Biochemist: The target is a Tfx family DNA-binding protein from Nitrososphaerota, or possibly one domain of it: MKRWGLLTEKQMKVLQLRRKGLSYREIAKLFKTTEENIYILERRALTNIQKARKTIEALKLMDMAVELKIPRGVKLSNVPAKIYRVADKHKIKLNFNYVELLQEIADKAGDKLGNKMILKDITVYIFWDGSITVERSHSLKHKYWGKSYSTCFTPDTCWSTGYRKISARKT

The starting design is an 83-residue minibinder: SDEEAEDFERLKAIFKSLKAQFRRAAGMSRRDRRRMLRALLRQLARLNGPDNPVFRIIIRLMQRAVRRRLAAADDDDDDDDDH

The two are predicted to dock like this:
Amino acid sequence: MKRWGLLTEKQMKVLQLRRKGLSYREIAKLFKTTEENIYILERRALTNIQKARKTIEALKLMDMAVELKIPRGVKLSNVPAKIYRVADKHKIKLNFNYVELLQEIADKAGDKLGNKMILKDITVYIFWDGSITVERSHSLKHKYWGKSYSTCFTPDTCWSTGYRKISARKT
Amino acid sequence: SDEEAEDFERLKAIFKSLKAQFRRAAGMSRRDRRRMLRALLRQLARLNGPDNPVFRIIIRLMQRAVRRRLAAADDDDDDDDDH
């Protein structure tokens, strides 16, 4: 059983299916469980996402996290250099060499990467401890949530083998 | 809340102090650097984590940064050449 940062595998799957428009009843049938259990899983997932958002904002206010937006069309081979440049500017020593960083980005960006370039905008967070994560923003609104959100915000809130493993500042 | 705001300002001050100590460590011998970094870890471990999970993550990031620097000091076989 895999953990996805603060989200369990089940919590992540529930959020995905809800975004696709499945009802609690339909998801409960897929999971062979009750609608109430699916509701609880969804609420726990949403609470954890909110905590992750608050964490990122606090870290940014403390200069412990740096946000880097990478637009679609950027060559994948150029992304590590952009991240190194920002990390160096903020005096953050990354935990990755070039090859490891490229793999980490590929793992965490998921279907937003093509073979050679970024297919959709991504946001990278660089943390003061040298770790990174990639925010995979969703633009689709859900009637009960009312805004876009991402499923991964900090190293502790984001791990993936089904979503690929997803892993700071001004000086 | 006022209590959360005070705790956040305290964490900011601790982080500023930590950065200053890392700058001083750059000029230390390997032995003195390791001693100071271990002392920093003990200080961070004594921080009572508030029930706020955001503050716990902030403290953990500080600890990770100290531990990473301590590991780097332990790996340097050629530390004798760092004058």

Where does it sit?

Structural biologist: Binder helices 1 and 3 cover a helical stretch of the target, including Thr55, Leu59 and Met62, and loops bearing Met64, Asn95, Trp128 and Asp129. All structures and binding effects here are computed, and none has been checked by experiment. Each variant is compared with the incumbent, the best design so far.

Biochemist: Which bin does R67A belong in: stronger binder, weaker binder or no change?

Structural biologist: No change is predicted. Neither arginine nor alanine at this helix 3 position keeps in touch with the target, so there seems little to lose. The starting design stays.

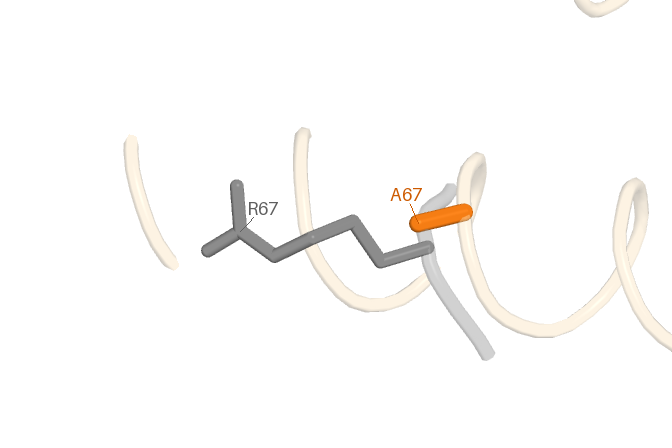
R67A, with the old side chain gray and the new one orange; target residues, blue in other close-ups, are too distant to appear. Here and below, any dashes link polar atoms that lie close in one sampled model; the description keeps to bonds found in a majority of the models.

Biochemist: What is the verdict on L61V: tighter, looser or the same?

Structural biologist: About the same, as modelled. Binder Leu61, in helix 3, rests against target Leu59, Met64, Phe127 and Asp129. The shorter valine keeps only Met64 and Asp129, which apparently suffices. The swap is not kept.

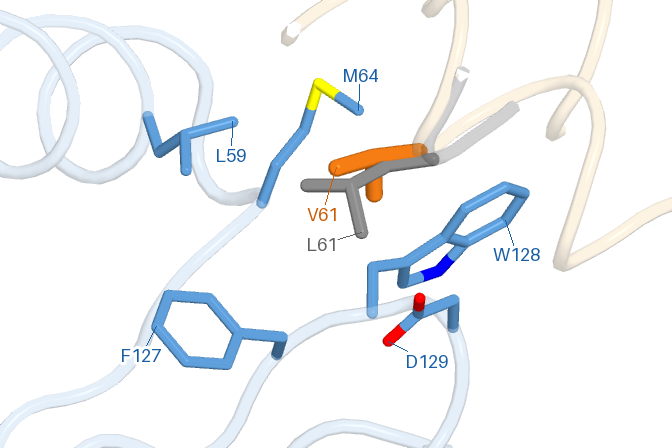
L61V beside target Leu59, Met64, Phe127 and Asp129.

Biochemist: Were the binder to carry K12M+F15I+R68D, how would it fare?

Structural biologist: Far worse, by prediction. In helix 1, binder Lys12 originally meets target Met62, and Phe15 meets target Met64 and Trp128. In helix 3, Arg68 hydrogen-bonds to target Asn95 and the backbone of Lys93 and Leu94. Aspartate cannot replace arginine as a donor, but the variant has no reliable placement, so the cause is uncertain.

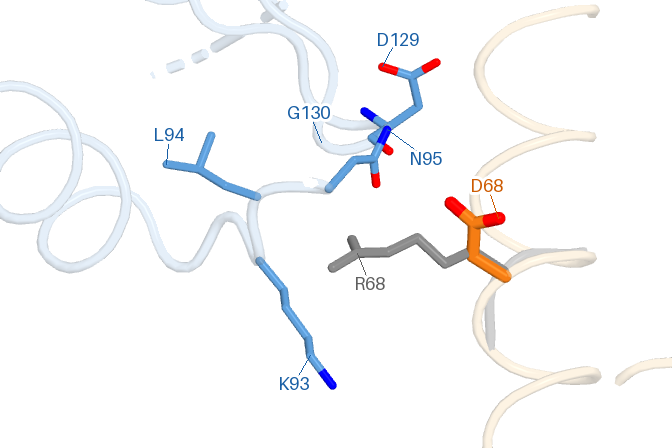
R68D laid onto the earlier pose, near target Lys93, Leu94, Asn95 and Asp129.

Biochemist: I need something at least as good as the incumbent. Does F15I+K19D+M62L clear that bar?

Structural biologist: No, it is predicted to fall far short. Binder Phe15, Lys19 and Met62 together cover target Met64 and Trp128, and the variant cannot be positioned with confidence. F15I recurs from the previous variant, suggesting that the aromatic ring matters, though neither case isolates it.

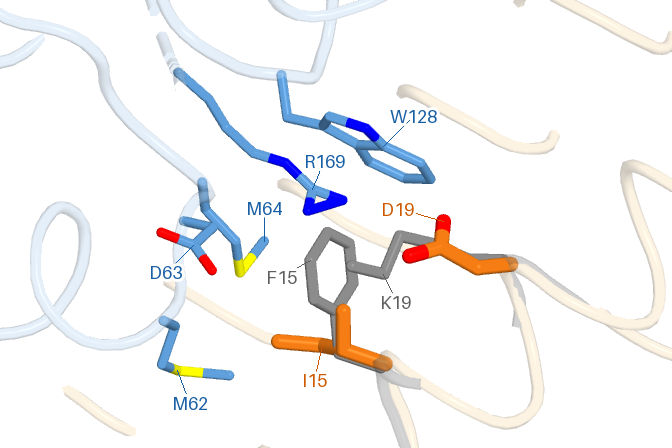
F15I+K19D laid onto the earlier pose, near target Asp63, Met64 and Trp128.

Biochemist: Should I expect I57A to leave binding intact or change it?

Structural biologist: Expect a change for the better. Binder Ile57, in helix 3, presses on target Thr55, whereas alanine only grazes Thr55 and Trp4. Less bulk may let the helix settle, since binder Leu61 now reaches target Trp4 and binder Arg68 bonds to the target's Asp129 backbone. This variant becomes the incumbent.

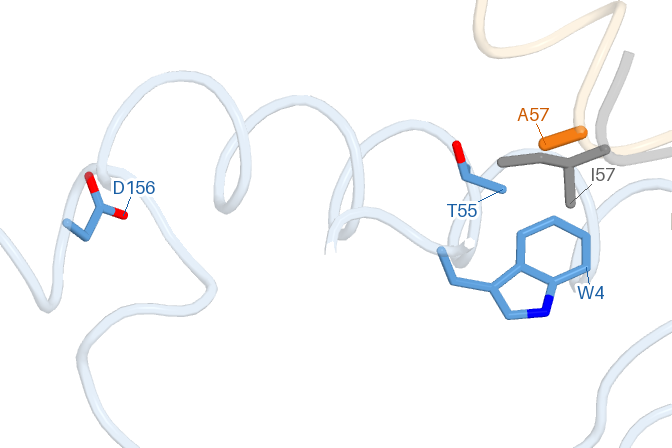
I57A beside target Trp4, Thr55 and Asp156.

Biochemist: What do you predict R68Y does to complex formation?

Structural biologist: It is predicted to disfavour it. Tyrosine still leans on target Asn95, but arginine's hydrogen bonds to that residue and to the backbone of target Lys93, Leu94 and Asp129 disappear, and the binder shifts. A rigid ring probably suits these polar loop groups poorly.

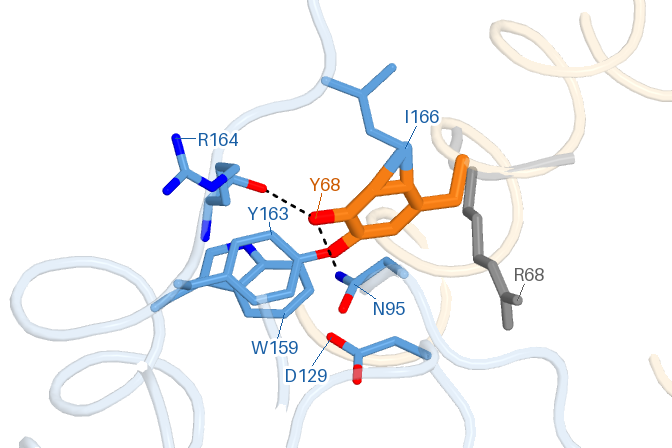
R68Y, with the old binder laid onto the new pose, near target Asn95, Asp129 and Trp159.

Biochemist: Is M28R+P53E+A72D a stronger binder, a weaker one or neither?

Structural biologist: Neither, by prediction. Binder loop position 28 stays uninvolved. In helix 3, Glu53 gives up proline's contact with target Lys51 and skims Thr55, while Asp72 forms a salt bridge with target Lys93. The binder moves, its Phe15 and Leu18 losing contacts as its Lys19 and Val54 gain some, so the effects may cancel.

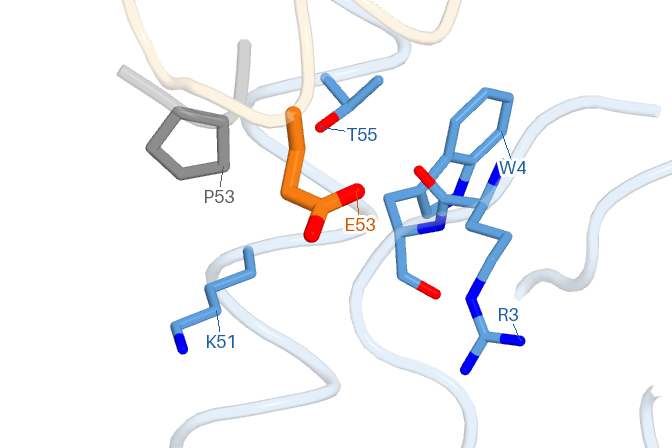
P53E near target Trp4, Lys51 and Thr55.

Biochemist: Your verdict on L61M: tighter, looser or the same?

Structural biologist: Computed binding is about the same. Methionine retains leucine's contacts with target Leu59, Met64, Phe127 and Asp129, losing only Trp4. This patch seems to accept several hydrophobic shapes.

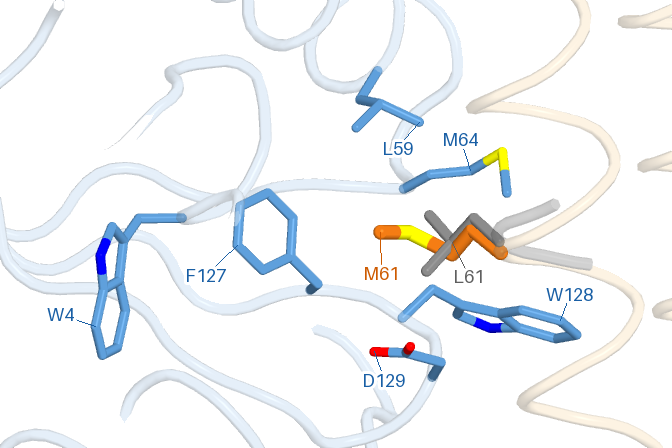
L61M among target Trp4, Leu59, Met64 and Phe127.

Biochemist: How would L61V+A65G+R68N fare against the incumbent?

Structural biologist: Better, the predictions say. Along helix 3, Val61 keeps target Trp4, Leu59, Met64 and Asp129 but loses Phe127. Gly65 only brushes target Trp128 and Asp129, where alanine sat snugly. Of arginine's hydrogen bonds, Asn68 retains just the link to the target's Asp129 backbone.

Meanwhile, binder Lys19 leaves target Trp128, binder Val66 gains it, and binder Arg69 bonds to the backbone of target Lys91 and Trp128. Smaller side chains may let the helix approach these loops, though no single swap can claim the credit. All three join I57A in the new incumbent.

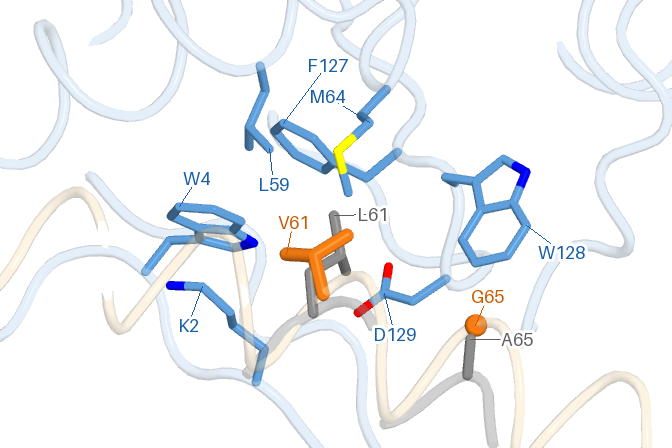
L61V+A65G beside target Trp4, Leu59, Met64, Trp128 and Asp129.

Biochemist: Is P53E+R67A+D74L at least as good as that?

Structural biologist: Yes, it is predicted to match it. Binder Glu53 replaces proline's packing against target Lys51 with a salt bridge, while helix 3 positions 67 and 74 make no lasting contact. The pose shifts, and binder Lys12 loses target Met62. The incumbent stays.

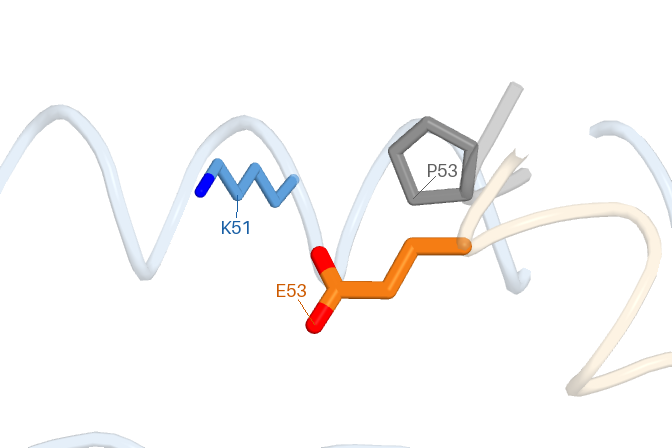
P53E beside target Lys51.

Biochemist: Would F22M+G65N+D82M leave binding intact?

Structural biologist: No, expect a large change for the worse. Binder Met22 still meets target Trp128, as phenylalanine did, and loop position 82 stays clear. Asn65 lies against target Trp128 and Asp129 and bonds to the Trp128 backbone. Yet the binder shifts, separating its Pro53, Val66 and Arg69 from target Lys51, Trp128 and Lys91, respectively. Crowding at position 65 is plausible but not isolated.

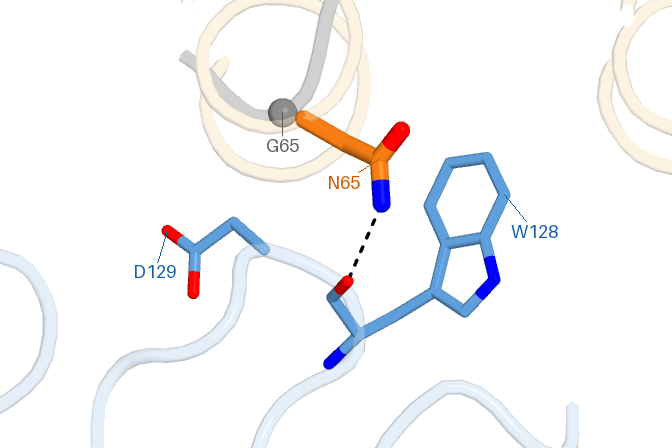
G65N, with the old binder laid onto the new pose, beside target Trp128 and Asp129.

Biochemist: How would you sort L11V+L18A+R60Y: stronger, weaker or unchanged?

Structural biologist: Weaker, as modelled. Shortening the helix 1 leucines removes Leu11's faint touch on target Met62 and Leu18's contact with target Trp128. In helix 3, Tyr60 finds target Thr161 where arginine had no stable partner, but the binder shifts and its Phe8 leaves target Ala58 and Leu61. The new contact probably cannot repay the lost hydrophobic packing.

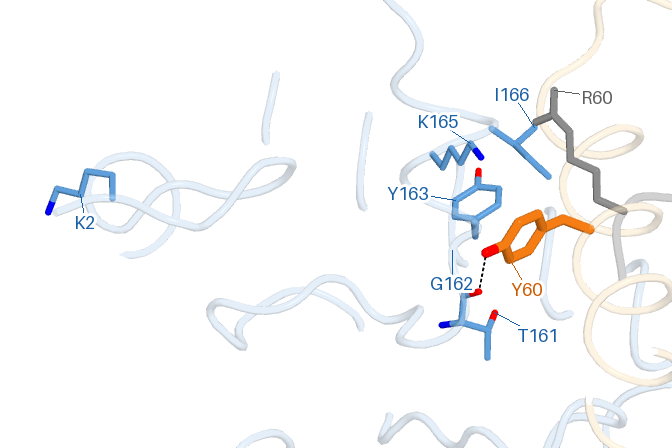
R60Y near target Lys2, Thr161 and Tyr163.

Biochemist: Tighter, looser or the same for F15Y+L18V+H83S?

Structural biologist: Much the same, by prediction. Binder Tyr15 keeps a ring against target Met64 and Trp128, adding contact with Met62 and a hydrogen bond to Trp128. Binder Val18 still reaches that tryptophan, and terminal position 83 stays free. Perhaps offsetting the gains, binder Lys12 loses target Met62 and binder Ile58 loses target Met64.

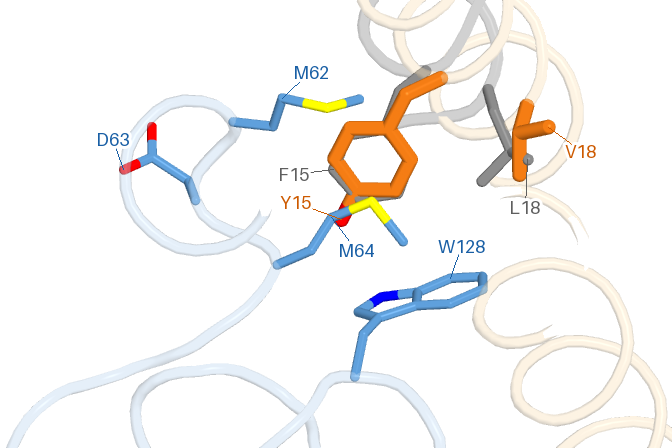
F15Y+L18V beside target Met62, Met64 and Trp128.

Biochemist: Suppose the binder carries P53L+I58V+R69Y. How does it compare?

Structural biologist: It is predicted to do far worse. Binder Leu53 still meets target Lys51, and Val58 keeps isoleucine's partners, target Leu59, Met62 and Met64. Tyr69, however, loses arginine's packing on target Trp128 and its hydrogen bonds to the Lys91 and Trp128 backbone. That is the likeliest cause, though the other swaps may contribute.

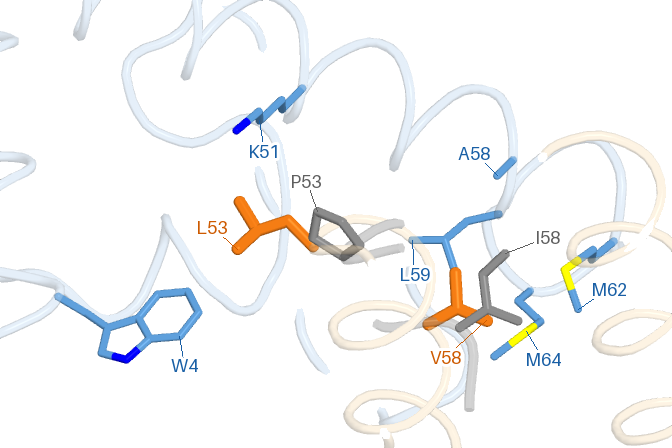
I58V+P53L near target Lys51, Leu59, Met62 and Met64.

Biochemist: Does M62F+R64A+G65D meet the incumbent's standard?

Structural biologist: No, predicted binding falls far below it. In the incumbent, binder Met62 touches target Met64, while binder Arg64 touches target Met1 and forms a salt bridge with Asp129. Removing that positive charge and putting aspartate in place of the adjacent glycine could repel target Asp129. Without a trustworthy pose, that remains an inference.

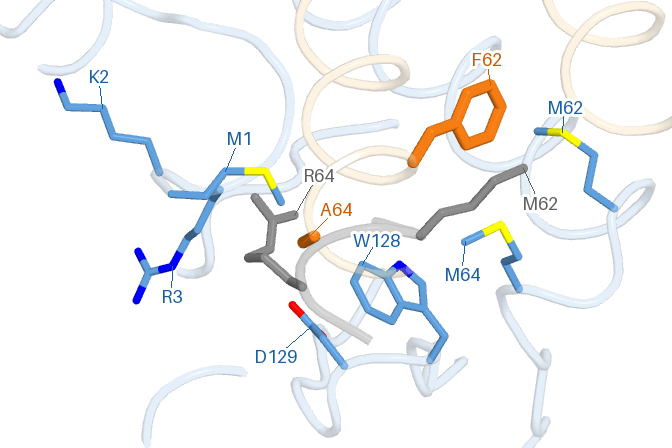
M62F+R64A near target Met1, Met64, Trp128 and Asp129.

Biochemist: Should A72D alone change binding?

Structural biologist: It is expected to leave it intact. Binder Ala72 has no regular partner, while aspartate forms a salt bridge with target Lys93. The attraction may only just repay the cost of stripping water from the charges.

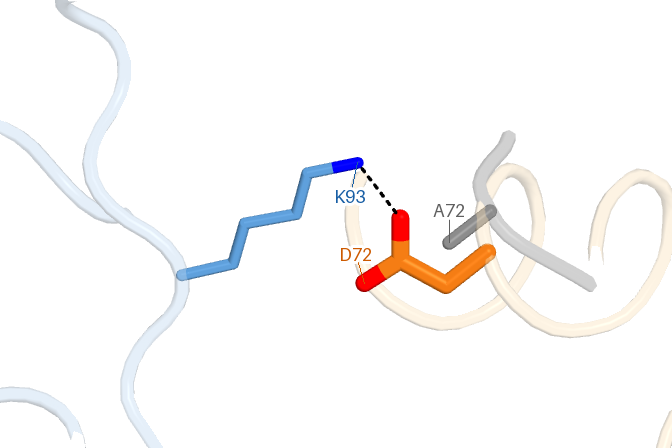
A72D beside target Lys93.

Biochemist: Predict the effect of V54T+R64Q+R69Q on complex formation.

Structural biologist: It is predicted to be disfavoured. Binder Thr54 gains a hydrogen bond to target Thr55 but loses valine's contact with Lys54. Gln64 touches target Asp129 without the salt bridge, and Gln69 lets go of target Lys91 and Trp128. Packing also changes at binder Phe8, Pro53 and Val61. Glutamine probably lacks the reach and charge these loops favor, though the swaps cannot be separated.

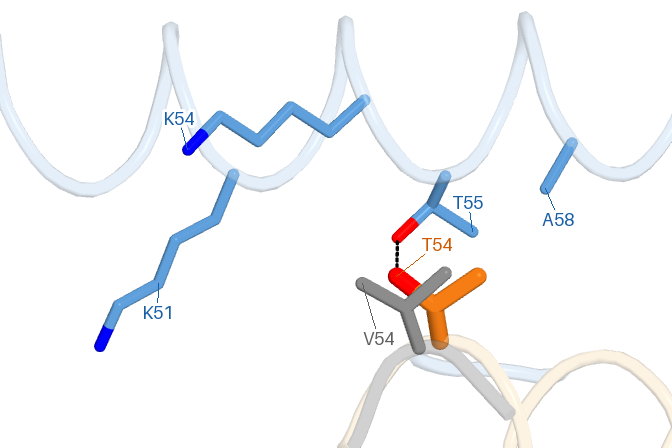
V54T beside target Lys51, Lys54, Thr55 and Ala58.

Biochemist: And P53E by itself: stronger, weaker or no change?

Structural biologist: No change is predicted. Glutamate keeps proline's contact with target Lys51 and adds a salt bridge, so again an extra charge pair brings no evident advantage.

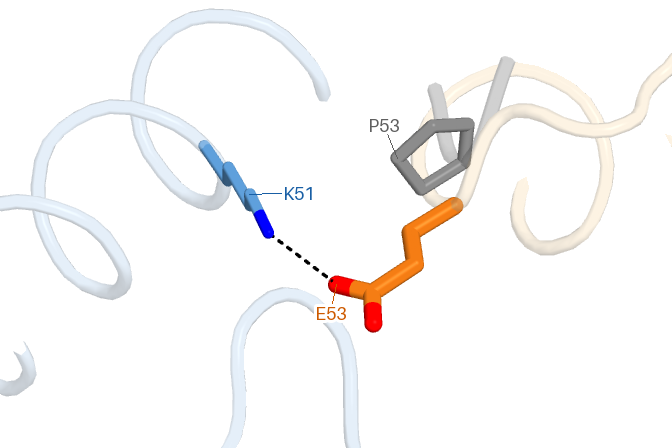
P53E next to target Lys51.

Biochemist: Which design comes out best overall?

Structural biologist: The one carrying I57A+L61V+A65G+R68N, predicted to bind far better than the start: SDEEAEDFERLKAIFKSLKAQFRRAAGMSRRDRRRMLRALLRQLARLNGPDNPVFRAIIRVMQRGVRNRLAAADDDDDDDDDH

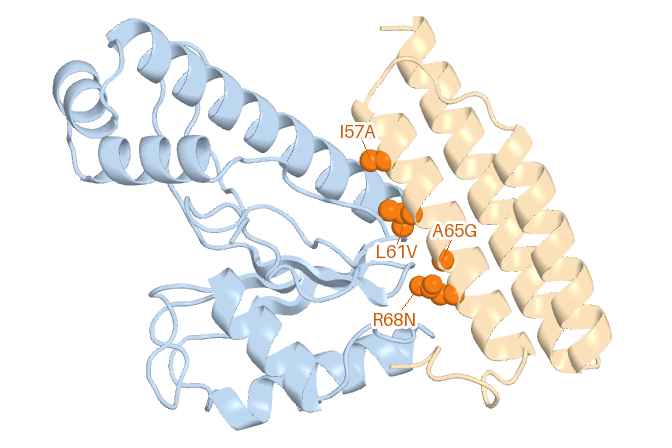
The final complex, with the target pale blue, the binder pale orange and side chains that differ from the start as orange spheres.

Biochemist: What does this target want from a binder?

Structural biologist: The predictions favor a hydrophobic face over target Leu59, Met62, Met64 and Trp128, supplied by binder Phe8, Phe15, Leu18, Phe22, Ile58, Val61, Met62 and Val66. Binder position 15 appears to prefer an aromatic ring, while 61 accepts leucine, valine or methionine. Small residues are favored at 57 and probably 65.

For polar contacts, they favor binder Arg64 paired with target Asp129, and binder Asn68 and Arg69 bonding to the target's loop backbone. Extra salt bridges to target Lys51 or Lys93 offer no predicted gain.

They argue against tyrosine at binder position 68. Less certainly, since those swaps come in groups, they also argue against asparagine or aspartate at 65, replacing Arg64 or Arg69, and stripping helix 1 of its packing around target Trp128.